Editing a nanobody against Sigma-70 region 2

The target is Sigma-70 region 2 from Actinomycetes: MGDLDEAASVFTGVRPRLFGIAYRMLGSASEADGLLQDVWLRWQATDRSVVDNPGAFLATTTTRLAIDELRSARARRETYVGPWLRSRSTPARTRSWVPSAGRRWNSRS

The starting nanobody, numbered sequentially along its chain, is: QVQLVESGGALVQPGGSLRLSCAASGFTLRDYIVRWYRQAPGKEREWVAGMDSRSGATSYEDSVKGRFTISRDDARNTVYLQMNSLKPEDTAVYYCNVLGRGRYWGQGTQVTVSS

Predicted complex (target, then binder):
Amino acid sequence: MGDLDEAASVFTGVRPRLFGIAYRMLGSASEADGLLQDVWLRWQATDRSVVDNPGAFLATTTTRLAIDELRSARARRETYVGPWLRSRSTPARTRSWVPSAGRRWNSRS
Amino acid sequence: QVQLVESGGALVQPGGSLRLSCAASGFTLRDYIVRWYRQAPGKEREWVAGMDSRSGATSYEDSVKGRFTISRDDARNTVYLQMNSLKPEDTAVYYCNVLGRGRYWGQGTQVTVSS
């Protein structure tokens, strides 16, 4: 009981590190925030009992999903557009989003 | 050509409901994480909800949890956002995108909640 609460706690504890990875790869705070929510969705689905180093696992997952974002058919076949077309504003560092609300499929409500 | 088109936005009264659609063409949604964002005038675009189509996992921004539900219809290659108990602060242009194609934003669909 509380598997998702513990998962959220672990995720929140490494979130600044993950944000740094995503921001360096994507060049946009808004895109990095979105990617971190994708990482959270994947972390919810992970058999965490076999993850020895959650920080390393999450850092690897963040890098992999960022690569996937950059590999899109549009991004890979067309010129890289650059950050000036993705984000219009200087966003806050990280949003106050917290993963505690996103249980596995709480949308069943 | 690869495209995501949002639709379903309207003017509704507080407490009302709307269902937004995000229809994909040129690729199959079931292989992607799908996300809904919204942007109110003068504000930054903010994440609202997401769905990992492979695992079925979903997540919601705190202010919409319990009121909004994301779902998918694979046969129509479409993702929905069911919005219930709408409030004036939900007024915004709503956008969908997917991981890996989230660098382009469509025109979105306008939701206005007003008396």

All structures and binding effects described here are computed, and none has been checked by experiment.

The first candidate combines I33K in CDR1 with G56D and T58V in CDR2. The binder's I33 packs against target D38 and R42, while G56 grazes target R104 and W105, and T58 grazes target L41, Q44 and S107. Predicted affinity falls sharply, so the starting design remains the current lead. No reliable binding pose emerges. Placing charged lysine in a packing site could be costly, but the three edits cannot be judged separately.

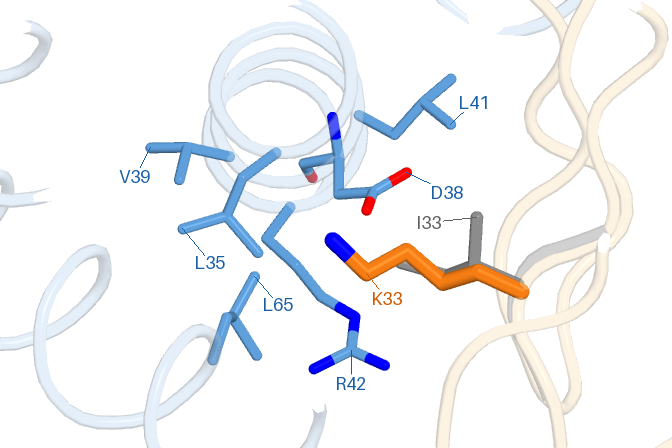
I33K laid onto the earlier pose near target D38, L41 and R42, with the old side chain gray, the new one orange and target residues blue. Dashes in these pictures mark polar contacts in a single prediction; the text follows the consensus of the predictions, so the two can differ.

Next, T58L alone replaces the threonine that brushes target L41, Q44 and S107. The edit is predicted to be harmless but no improvement, and it is not kept. In a shifted pose, leucine packs against target W105 and its backbone hydrogen-bonds to Q44. Added contacts do not necessarily add up to a better design.

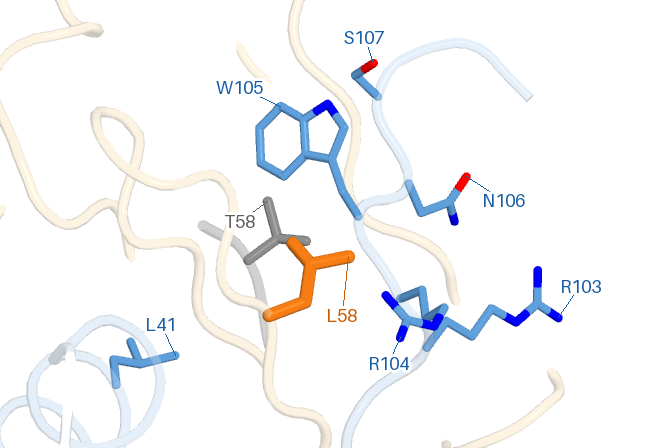
T58L with target L41, R104, W105 and S107.

Y104M changes a CDR3 tyrosine that has no stable contact with the target. The candidate performs about as well as the current lead in silico and is set aside. The pose moves, but methionine finds no partner either, which may explain the indifference.

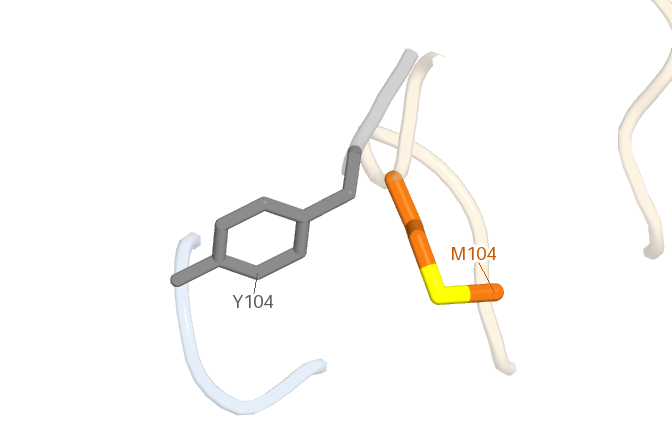
Y104M, with the old binder laid onto the new pose and no target residue close enough to draw.

Another candidate joins I33L, T58V and G100Y. Binder I33 rests on target D38 and R42, T58 lightly touches L41, Q44 and S107, and the backbone of G100 in CDR3 hydrogen-bonds to target E69 and S72. The combination is disfavored by the calculation and dropped. As the binder shifts, L33 packs on target L41 and R42, V58 meets target R108, and binder L99 trades target D38 for D68. Y100 holds no lasting contact. The lost glycine hydrogen bonds are a plausible cost, though any of the edits could contribute.

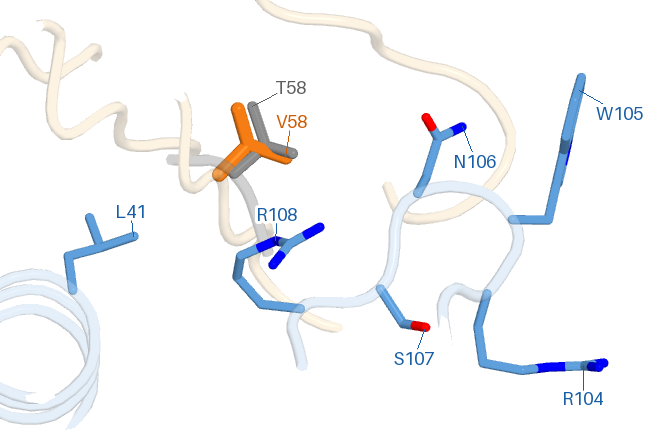
T58V with target L41, W105, S107 and R108.

R103N replaces a CDR3 arginine that forms a salt bridge with target E31 and a hydrogen bond to the backbone of target L26, while lying near the like-charged target R86. The edit is predicted to be harmful, and arginine stays. The variant yields no dependable pose. Asparagine is shorter and neutral, so it probably gives up more in attraction than it saves in repulsion.

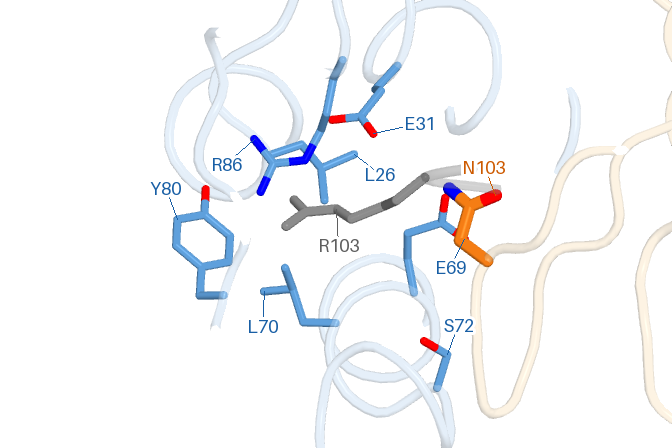
R103N laid onto the earlier pose near target L26, E31 and R86.

Y32R swaps a CDR1 tyrosine that makes no persistent target contact. This candidate outperforms the starting design in silico and becomes the current lead. Arginine makes no persistent contact either, but the pose adjusts and the backbone of binder T58 gains a hydrogen bond to target Q44. The benefit may be indirect, arising from how the loops sit.

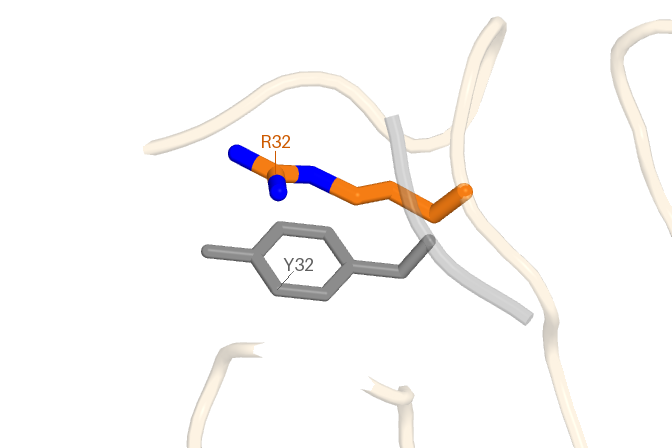
Y32R, with no target residue close enough to draw.

On that background, T58P alters the residue whose backbone now bonds to target Q44. It is expected to reduce affinity greatly and is discarded. No convincing pose is found. Leucine was tolerated here earlier, so the likely problem is proline's ring, which restricts the backbone and removes its amide hydrogen.

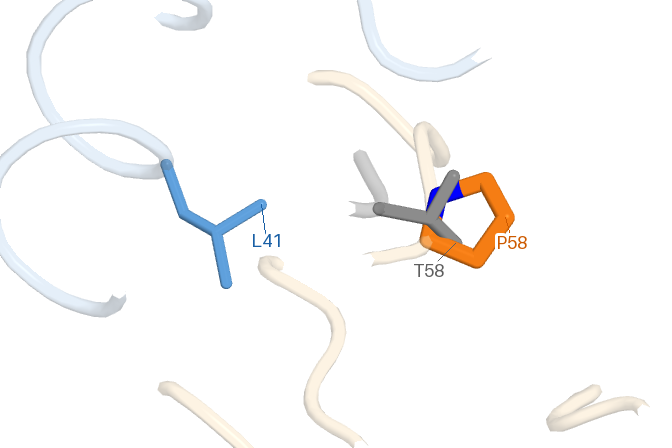
T58P with target L41.

S55L enlarges a CDR2 serine that only just reaches target A45. Predicted affinity drops steeply, and serine is retained. Leucine does pack against A45, but the binder moves. A bulky hydrophobic group may fit this spot poorly, although the contacts alone do not account for so large a loss.

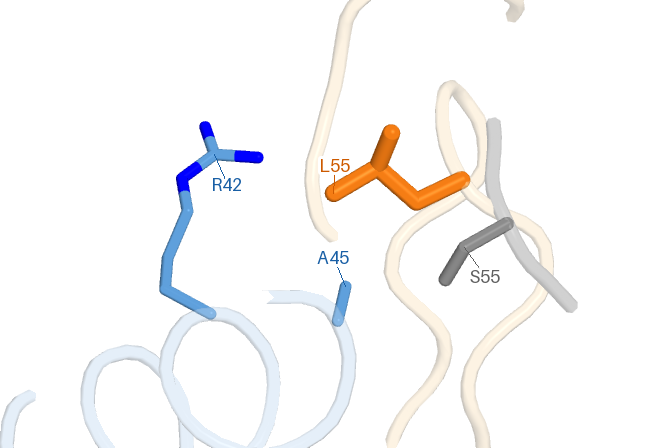
S55L with target R42 and A45.

G102P replaces a CDR3 glycine in slight contact with target E69 and S72. The calculation strongly disfavors it, leaving the current lead unchanged. Proline has no stable target contact. Binder R103 now packs on target S72 but loses its salt bridge to E31, and binder G100 loses its hydrogen bond to target E69. A rigid residue seems to distort the loop and pull its neighbors from their partners.

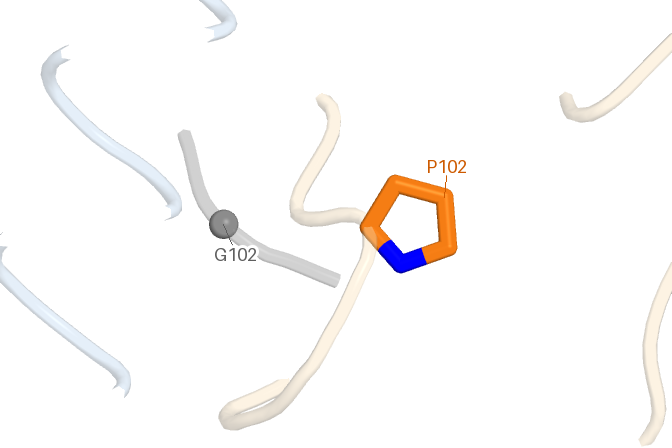
G102P, with the old binder laid onto the new pose and no target residue close enough to draw.

S53G, A57V and T58S arrive together in CDR2. Binder S53 has no regular target partner, A57 packs on target Q44, and the T58 backbone hydrogen-bonds to that same glutamine. Predicted affinity rises, and all three edits pass into the current lead. G53 remains out of contact, while V57 packs on both Q44 and A45 of the target. S58 merely skims target L41 and Q44, and the shifted pose loses a backbone hydrogen bond between binder R45 and target S30. Valine's broader nonpolar surface may help against this helix, but no variant isolates its contribution.

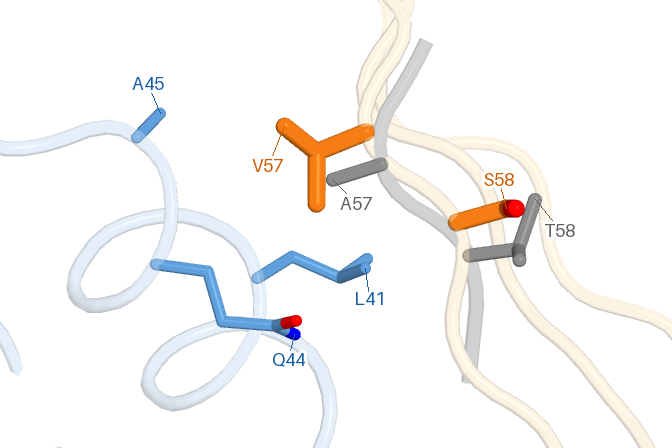
A57V and T58S with target L41, Q44 and A45.

R101F replaces a CDR3 arginine that sits close to another positive charge, target R76. The edit is predicted to be helpful and joins the current lead. In the adjusted pose, phenylalanine only brushes target E69. With so little new contact, relief of charge repulsion is the likelier explanation. Unlike binder R103, this arginine had no salt bridge to offset its unfavorable neighbor.

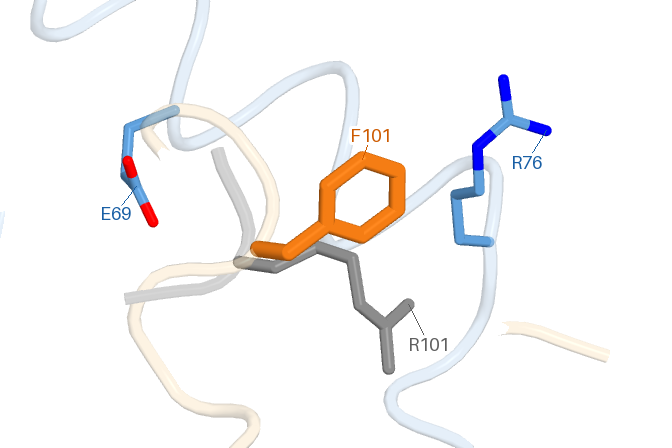
R101F near target E69 and R76, with the old binder laid onto the new pose.

L99M changes the CDR3 leucine that packs against target L65 and E69. The candidate underperforms by a wide margin in silico and is not kept. Methionine makes only glancing contact with target D38, R42, L65 and E69, and binder R35 loses its salt bridge to E69. Both side chains are hydrophobic, but leucine's branched shape probably seats the loop more firmly than flexible methionine can.

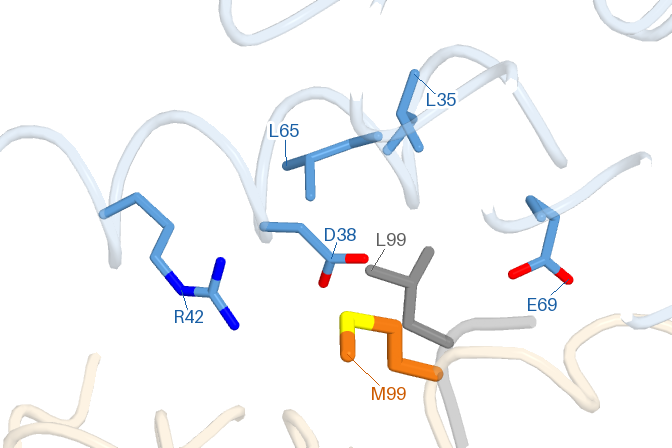
L99M with target D38, R42, L65 and E69.

I33L now appears alone, replacing the isoleucine that lies against target D38 and R42. It is expected to reduce affinity, so isoleucine stays. Leucine keeps D38 but exchanges R42 for target L41. Binder S59 gains packing on that leucine, while binder L99 loses its packing on target E69. Simply moving a side-chain branch appears enough to reseat the binder less favorably.

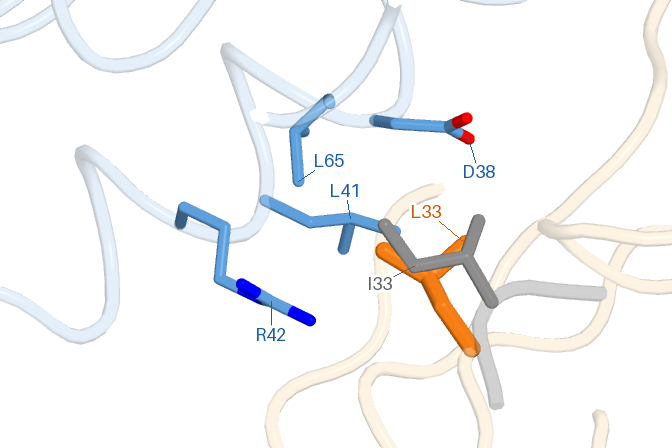
I33L with target D38, L41, R42 and L65.

S59M lengthens a CDR2 serine at the fringe of target W40, L41 and Q44. The edit is predicted to be very harmful and is left behind. Methionine packs on W40 and L41, a seemingly good hydrophobic match, yet the pose shifts. The contacts do not explain the loss, though the longer side chain may displace the binder.

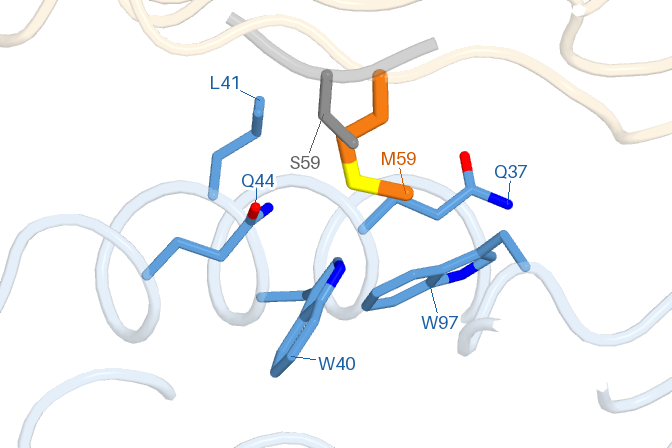
S59M with target Q37, W40, L41 and Q44.

S58A removes the hydroxyl from a serine that skims target L41 and Q44. Predicted affinity is essentially unchanged, and the current lead keeps serine. With the pose shifted, alanine just touches L41. The hydroxyl evidently contributes little, consistent with this position's tolerance of leucine.

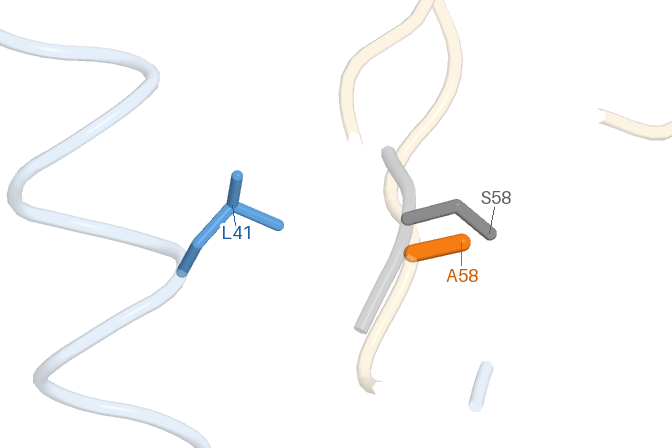
S58A with target L41.

G100L adds a side chain to the CDR3 glycine whose backbone hydrogen-bonds to target E69. Predicted affinity falls heavily, and the edit is not adopted. Leucine packs on target S72, binder L99 gains packing on target L35, and binder R35 bonds to the backbone of target G34. However, E69 loses its hydrogen bonds to binder positions 100 and 102 and its salt bridge to R35, while binder R103 lets go of the target L26 backbone. As the earlier tyrosine variant also suggests, bulk here probably keeps the loop backbone from approaching E69.

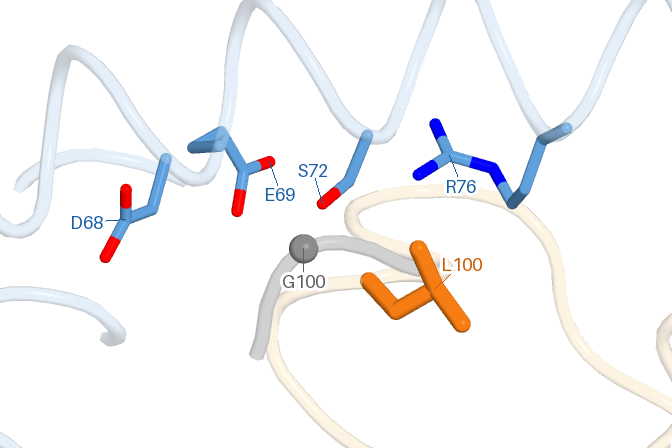
G100L with target D68, E69, S72 and R76.

The best design overall carries Y32R, S53G, A57V, T58S and R101F. It far outperforms the starting nanobody in silico, with moderate confidence in its modeled interface.

Its sequence is: QVQLVESGGALVQPGGSLRLSCAASGFTLRDRIVRWYRQAPGKEREWVAGMDGRSGVSSYEDSVKGRFTISRDDARNTVYLQMNSLKPEDTAVYYCNVLGFGRYWGQGTQVTVSS

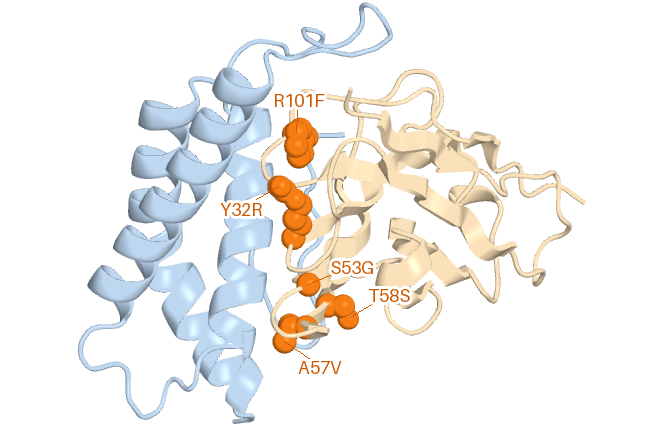
The whole final complex, with the target pale blue, the binder pale orange and side chains that differ from the start as orange spheres.

For this target, the predictions favor a binder that meets the acidic residues on its helices with well-placed positive charges and exposed backbone. Binder R35 bridges to target D38 and E69, the backbones of glycines 100 and 102 hydrogen-bond to E69, and R103 reaches target E31 and the L26 backbone. Packing depends on shape, with isoleucine preferred at binder position 33 against target D38 and R42, and leucine at 99 against target L65 and E69. Binder V57 covers target Q44 and A45, W47 rests on target Q37, and D52 pairs with target R42, although none of these three was tested individually.

The calculations also favor arginine over tyrosine at binder position 32, uncharged phenylalanine over arginine at 101, and small serines at 55 and 59, while 58 accepts several side chains. They argue against proline at 58 or 102, bulk at 100, the loss of arginine at 103, and extra hydrophobic contact gained at the expense of the polar network around target E69 and E31.